# Substitutions in a minibinder against Veillonella phage tail protein X

The target was phage tail protein X from Veillonella.

Target sequence, possibly a single domain of the protein: MAIKYTTRLGDMWDVIAKEQMGDERFMSVLMKANPDYINYDMLPSGITLNIPSVTKKTIVNLPPWRR

Starting sequence of the 78-residue minibinder: SEFDEEDEKYLRAMFKKILKSFKRKYKNKKPTKDELVAYFIEFMRADEDDDDDDDDEIRLILKLMEEFADEYLKKLNQ

A model of the two together, with the target as the first chain:
């Protein structure tokens, strides 16, 4: 099942990653899944992005020093 | 070498976005270079699967991180 997200006015990569994937640090994974749009700092509204799945391990991916 | 111009272009675009994320999160705080590089590494760890990448790639990525952090810190002093 593919997860899609349609961008809204003012959306940015890190904010979408935080809201849709749980952590802004997944921005790099999100960009890798949507290479056609990597040149945007602020995404145009109305485009459709692929939201990659992340595992529980990735979701709990805290830096070692925070544990 | 497996690290080409497209890889460098991608990394620079990613660092720019990560820096923008830092600026939004830590508004008006001036970080040290070490703090910025540590922030970039957290985002790169989420993307990498791996262990190990070869040592030359890691060294180049770290060098690009340091260059990008230096550029930002110089702009803050304007």
């Amino acid at each position: 099942m593919a997860i899609k997200y349609t961008t809204r006015l003012g959306d940015m990569w890190d904010v979408i990653a935080k809201e849709q994937m749980g952590d802004e640090r997944f921005m790099s994974v999100l960009m890798k899944a949507n290479p056609d749009y990597i040149n945007y700092d602020m995404l145009p509204s109305g485009i459709t992005l692929n939201i990659p799945s992340v595992t529980k391990k990735t979701i709990v991916n805290l830096p070692p020093w925070r544990r | 070498s497996e690290f080409d111009e497209e890889d460098e272009k991608y990394l620079r675009a990613m660092f720019k976005k990560i820096l923008k994320s830092f600026k939004r999160k830590y508004k008006n705080k001036k970080p040290t270079k070490d703090e910025l590089v540590a922030y970039f590494i957290e985002f790169m760890r989420a993307d990498e699967d791996d262990d190990d990448d070869d040592d030359d790639e890691i060294r180049l990525i770290l060098k690009l991180m340091e260059e990008f952090a230096d550029e930002y810190l110089k702009k803050l002093n304007q």

Every effect described here came from scoring a predicted interface, so both structures and outcomes were computed rather than measured.

## Helices 1 and 2 at the target's R25, D14 and D41

The first variant, A46D in binder helix 2, left predicted affinity about the same. The alanine had rested against target R25 and F26, whereas the aspartate found no steady partner and the binder shifted on the target. Placing an acid near an arginine was not enough to form a salt bridge. The starting design remained the baseline, the best design so far on which each new variant was built.

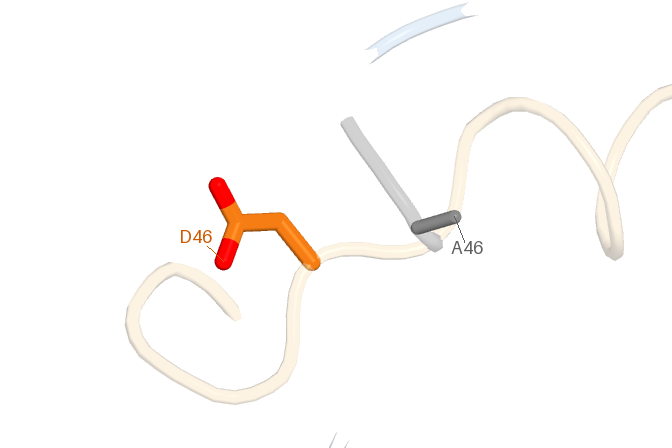
A46D, with the old binder laid onto the new pose, the old side chain gray and the new one orange; target residues, blue in close-ups, are too distant to appear here. Only one of the repeated predictions is pictured each time, with dashes for its possible hydrogen bonds; the text counts only contacts that most of the models share.

R24Q, in helix 1, lowered predicted affinity and was dropped. The arginine had lain against target M12 and formed a salt bridge with target D14. With glutamine, the binder could not be placed with confidence. A shorter, neutral side chain cannot make that ion pair, which was a plausible cause of the loss.

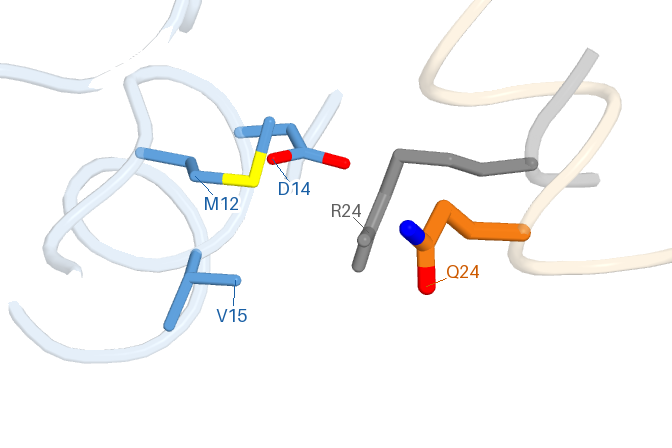
R24Q beside target M12, D14 and V15.

With K17V, also in helix 1, predicted affinity hardly moved and the baseline stood. The lysine had touched target W13, M27, M31 and D41, adding a salt bridge to D41 and a hydrogen bond to the target's I38 backbone. Valine kept only the nonpolar contacts with W13, M27 and M31. In the shifted pose, binder K25 lost its salt bridge to target E24, while binder A13, M14 and I58 reached target I38, K32 and W65, respectively, perhaps offsetting the losses.

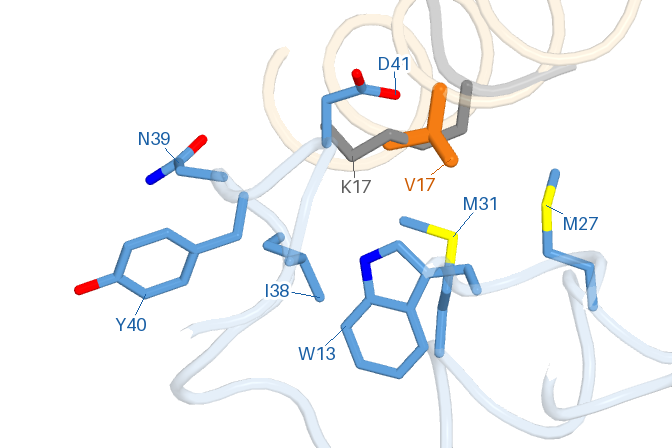
K17V among target W13, M27, M31, I38 and D41.

Combining Y10W and K17D in helix 1 with R45F in helix 2 gave similar predicted affinity, and none was kept. Tryptophan met target I38 as tyrosine had. Aspartate stayed against target W13, M27 and M31 without the lysine's polar bonds. Binder R45 had only grazed target P63 and P64, and phenylalanine made no lasting contact. The pose moved, and binder D47 lost its salt bridge to target K32. In this combination, even charge reversal at position 17 was tolerated.

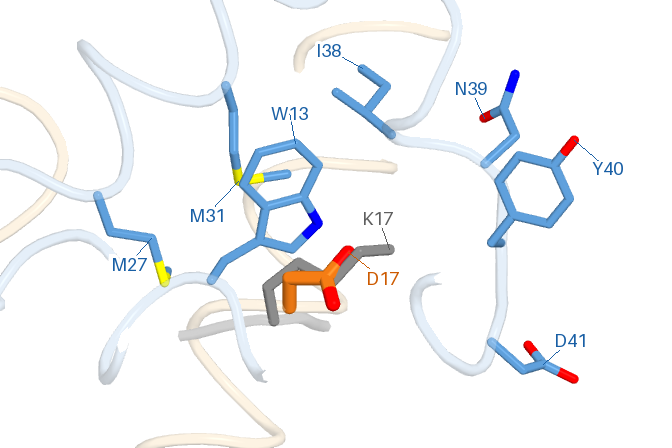
K17D with target W13, M27, M31 and the I38 to D41 stretch.

The helix 1 set Y10H, K16E and K17R also left predicted affinity level, so the baseline was unchanged. Histidine only brushed target I38, and glutamate gave up the salt bridge from binder K16 to target D41. Arginine lay along target W13, M31, Y40 and D41 and hydrogen-bonded to the backbone of target N39 instead of I38. The salt bridges to D41 seemed dispensable here, although the substitutions could have masked one another.

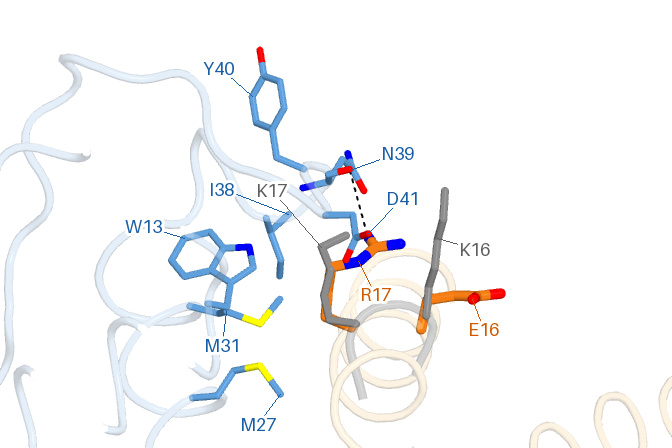
K17R and K16E near target W13, M31, N39, Y40 and D41.

## The surface around target M27 and M31

F43H, in helix 2, raised predicted affinity and became the baseline. Like phenylalanine, histidine sat against target E24, R25 and M27, with a backbone hydrogen bond to target S28. The differences lay elsewhere, in a shifted pose: binder Y10 hydrogen-bonded to the target's M31 backbone and binder S21 reached target M27, while binder K16 lost its salt bridge. A smaller, more polar ring may have suited the charged neighbors better, but its own contacts did not explain the gain.

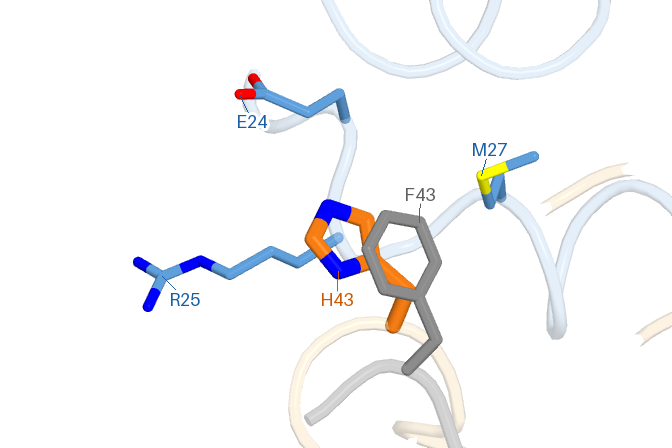
F43H against target E24, R25 and M27.

Predicted affinity was far lower with S21K in helix 1, which was discarded. The serine had fitted against target D14 and M27 and hydrogen-bonded to D14. The lysine variant yielded no reliable pose. Although lysine would complement the aspartate's charge, there was probably too little room for it where the helix lay so close to the target.

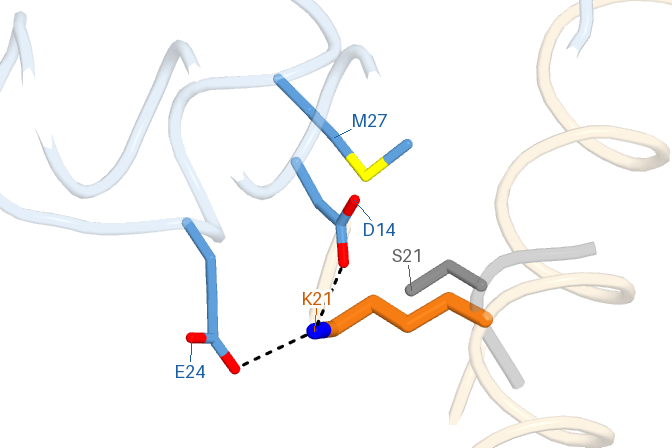
S21K with target D14, E24 and M27.

Y10F gave higher predicted affinity and was carried forward with F43H. Removing the hydroxyl cost the hydrogen bond to the target's M31 backbone, but the ring now nestled against target K32 and P35 as well as I38. Binder H43 meanwhile drew away from target E24 and M27. Proline, isoleucine and the carbon chain of lysine offer a largely nonpolar surface, which likely suited a plain phenyl ring. Tryptophan and histidine had shown no such benefit, though both were tried with other substitutions on an earlier baseline.

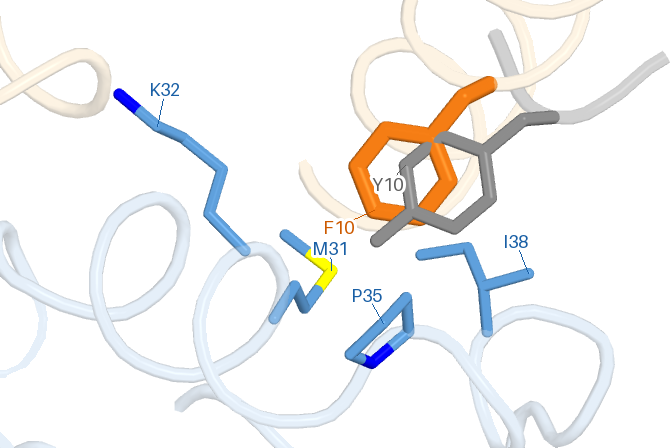
Y10F beside target M31, K32, P35 and I38.

## Helix 2, target K32 and the target's C-terminal stretch

R45Y made no appreciable difference to predicted affinity and was not retained. In the baseline pose, the arginine touched target R25, F26 and T58 and hydrogen-bonded to the target's K56 backbone, with its positive charge close to that of R25. Tyrosine removed that pairing of like charges and lay against target F26, V29 and T58. The binder also moved, breaking the salt bridge from binder E42 to target R25, so gains and losses may have cancelled.

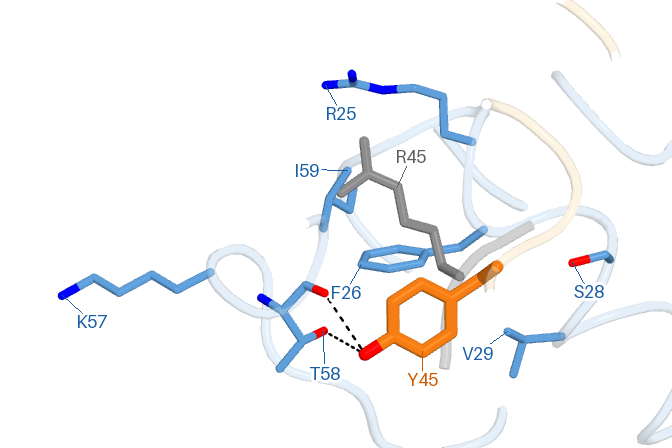
R45Y among target R25, F26, S28, V29 and T58.

Predicted affinity held steady with D50A, at the end of helix 2, and the baseline stayed. The aspartate's salt bridge to target K32 disappeared, and alanine had no consistent contact, while binder I41 gained one with target V60. Exposed ion pairs compete with water, and this one apparently contributed little.

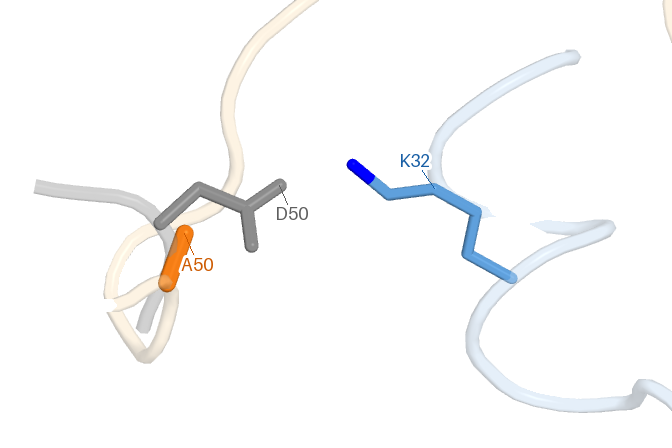
D50A and target K32.

A13I and I18M in helix 1, together with D47E in helix 2, lowered predicted affinity and were set aside. Each kept its predecessor's partner: target I38, M27 and V29, respectively. Methionine also reached target S28, and glutamate reached target P52. Binder K17 switched its hydrogen bond from the backbone of target I38 to that of N39 and left target Y40. The larger side chains may have disturbed the fit despite their added contacts, but no single substitution could be blamed.

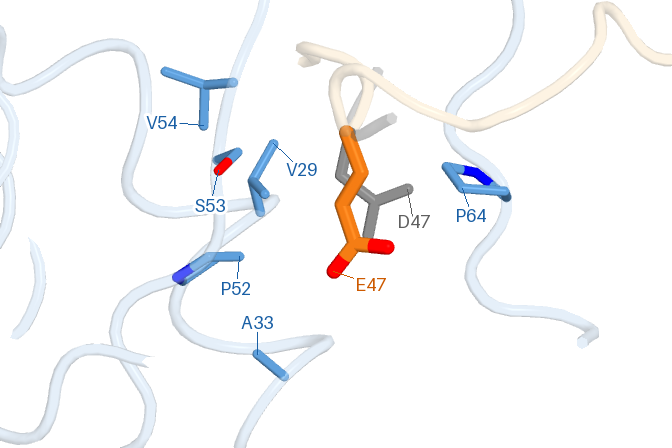
D47E near target V29, A33, P52 and S53.

R45T produced essentially the same predicted affinity and was not adopted. Threonine kept none of the arginine's contacts, including those with target R25, F26 and T58. As the pose shifted, binder H43 regained target M27, and binder E42 touched target R25 without a salt bridge. Taken with R45Y, this suggested that the arginine's contacts brought little net benefit.

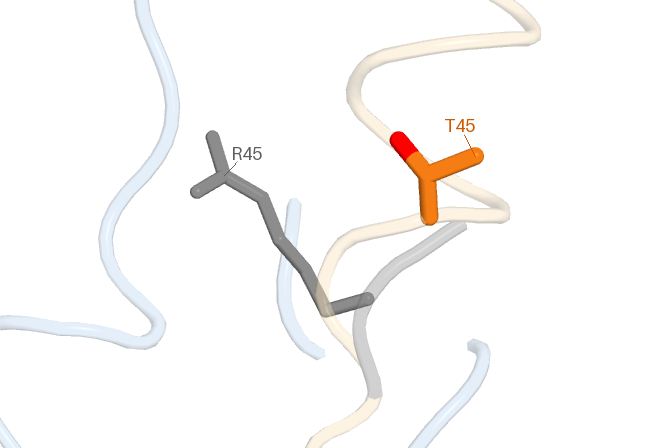
R45T, with the old binder laid onto the new pose and no target residue near enough to draw.

The helix 2 variant carrying I41S, D47F and D50Q had higher predicted affinity, and all three entered the baseline. Isoleucine had only skimmed target T58 and V60, whereas serine touched target W65 and hydrogen-bonded to it. Position 47 traded contact with target V29 for a glancing one with target K32, and glutamine gave up the salt bridge to K32. In the new pose, binder M44 met target W65 and binder I58 met target P64. Closer engagement of the target's C-terminal stretch was a reasonable explanation, but the credit belonged to the set as a whole.

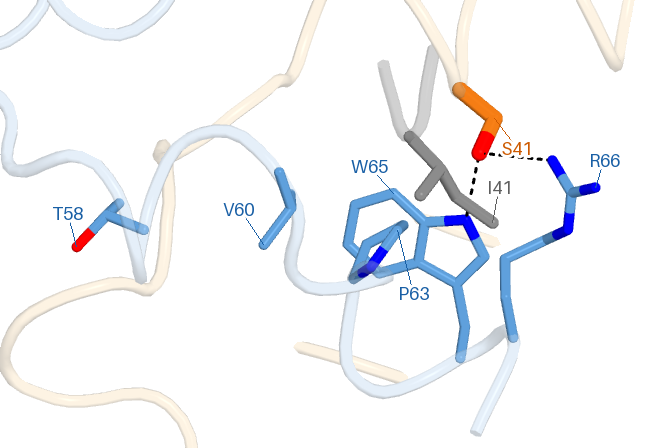
I41S with target T58, V60, P63, W65 and R66.

I18L in helix 1, with F47L and E48Y in helix 2, left predicted affinity about where it was, and the baseline was retained. Binder L18 preserved the contact with target M27, and binder L47 settled against target S28, V29 and K32. Tyrosine lay on target P64 and W65, where glutamate had only brushed P63 and P64. Binder R45 lost target F26. The contacts did not make clear why the fuller packing brought no gain.

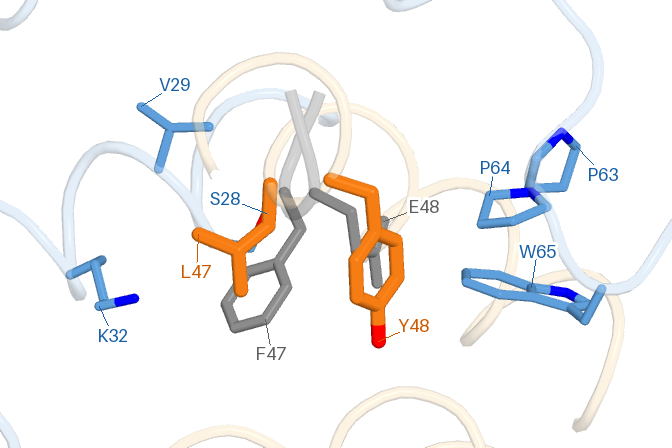
E48Y and F47L with target S28, V29, K32, P64 and W65.

## Helix 1 along target D41 and M31

K17M was neutral for predicted affinity and was not carried forward. Methionine covered the same target residues as lysine, W13, M31, N39, Y40 and D41, without the salt bridge or the hydrogen bond to the backbone. Binder R24 took over from binder K20 in pairing with target D41. Every replacement tried at position 17 had kept contact with target W13 and M31, suggesting that this packing mattered more than the charge.

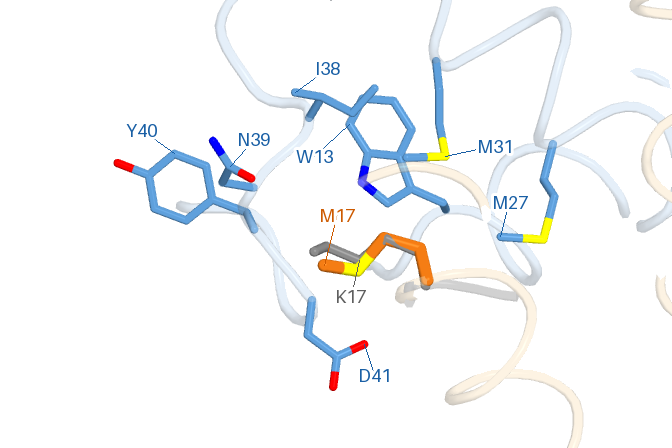
K17M among target W13, M31, N39, Y40 and D41.

Predicted affinity rose with K20L, which joined the baseline. Leucine stayed against target D41 but could not keep the lysine's salt bridge. Binder K16 paired with D41 instead, binder D51 paired with target K32, and binder Q50 reached target V29. Binder R45 also moved away from the like charge of target R25. With K16 and K17 nearby on the binder, another lysine may have been redundant, and helix-favoring leucine may have allowed a better overall arrangement.

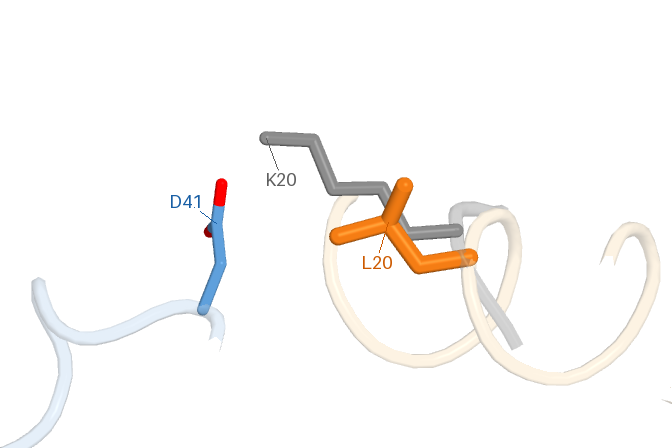
K20L next to target D41.

L20F, E42Q and M65Q, one in each binder helix, together lowered predicted affinity and were rejected. Phenylalanine still touched target D41. Binder Q42 remained against target R25 but lost the salt bridge, and binder Q65 lost the methionine's contact with target W65. Elsewhere, binder K16 lost its bridge to D41, and binder R45 returned close to R25. Poorer charge balance and less nonpolar cover for the tryptophan were both plausible causes, though the variant could not separate them from an effect of the bulkier ring.

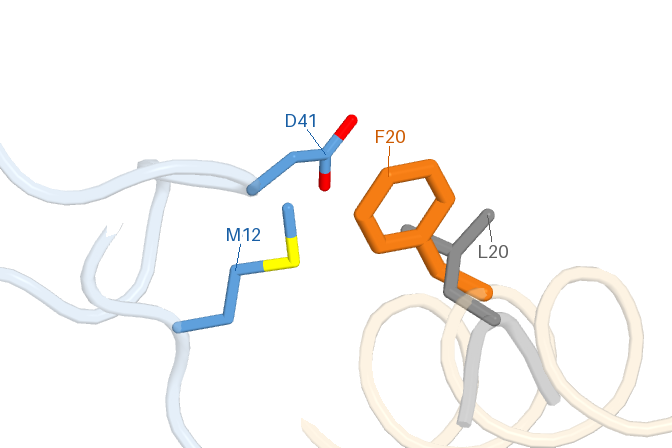
L20F with target M12 and D41.

M14L, in helix 1, brought no real change in predicted affinity, so methionine stayed. Leucine met the same target residues, S28 and M31. Nearby contacts rearranged, with binder F10 exchanging target P35 for M31 and binder K17 exchanging target Y40 for M27. Either medium-sized nonpolar side chain appeared to serve.

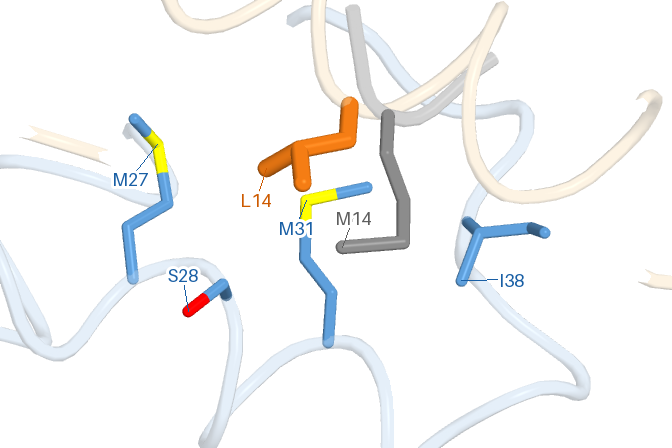
M14L among target M27, S28, M31 and I38.

## The whole interface

The best design was the baseline established by K20L, carrying Y10F, K20L, I41S, F43H, D47F and D50Q. Its predicted affinity was far higher than that of the starting design, and its interface was modelled with confidence.

Final sequence: SEFDEEDEKFLRAMFKKILLSFKRKYKNKKPTKDELVAYFSEHMRAFEDQDDDDDDEIRLILKLMEEFADEYLKKLNQ

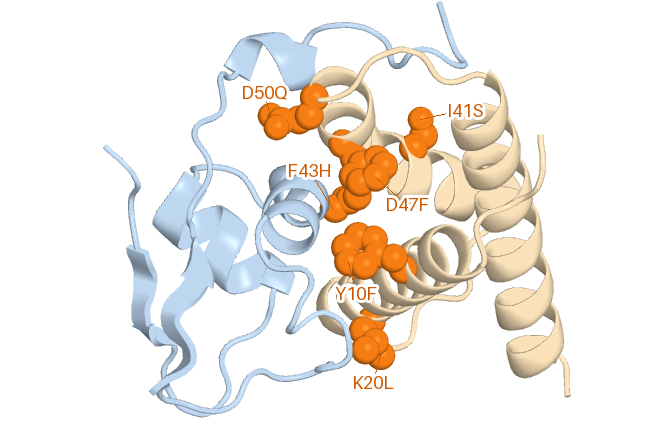
The final complex, with the target pale blue, the binder pale orange and side chains that differ from the start as orange spheres.

On binder helix 1, the predictions favored phenylalanine at position 10 against target K32, P35 and I38, medium-sized nonpolar residues at 14 and 18 against target M31 and M27, and leucine over lysine at 20. The clearest requirements faced target D14: a small hydrogen-bonding serine at binder position 21 and a salt-bridging arginine at 24. Binder position 17 accepted varied side chains, all of which reached target W13 and M31.

On helices 2 and 3, the predictions favored histidine at binder position 43, beside target E24, R25 and M27. The best design also surrounded target W65 with binder S41, M44, E48, I61, L62 and M65, and paired binder E42 with target R25. Support for S41, F47 and Q50, and for keeping E42 and M65, came only from combined variants.

The substitutions to avoid, by these predictions, were a long lysine at binder position 21, a neutral glutamine at 24, and the combinations A13I/I18M/D47E and L20F/E42Q/M65Q. Single substitutions at binder positions 45, 46 and 50 made little difference, and neither a salt bridge nor extra packing guaranteed higher predicted affinity.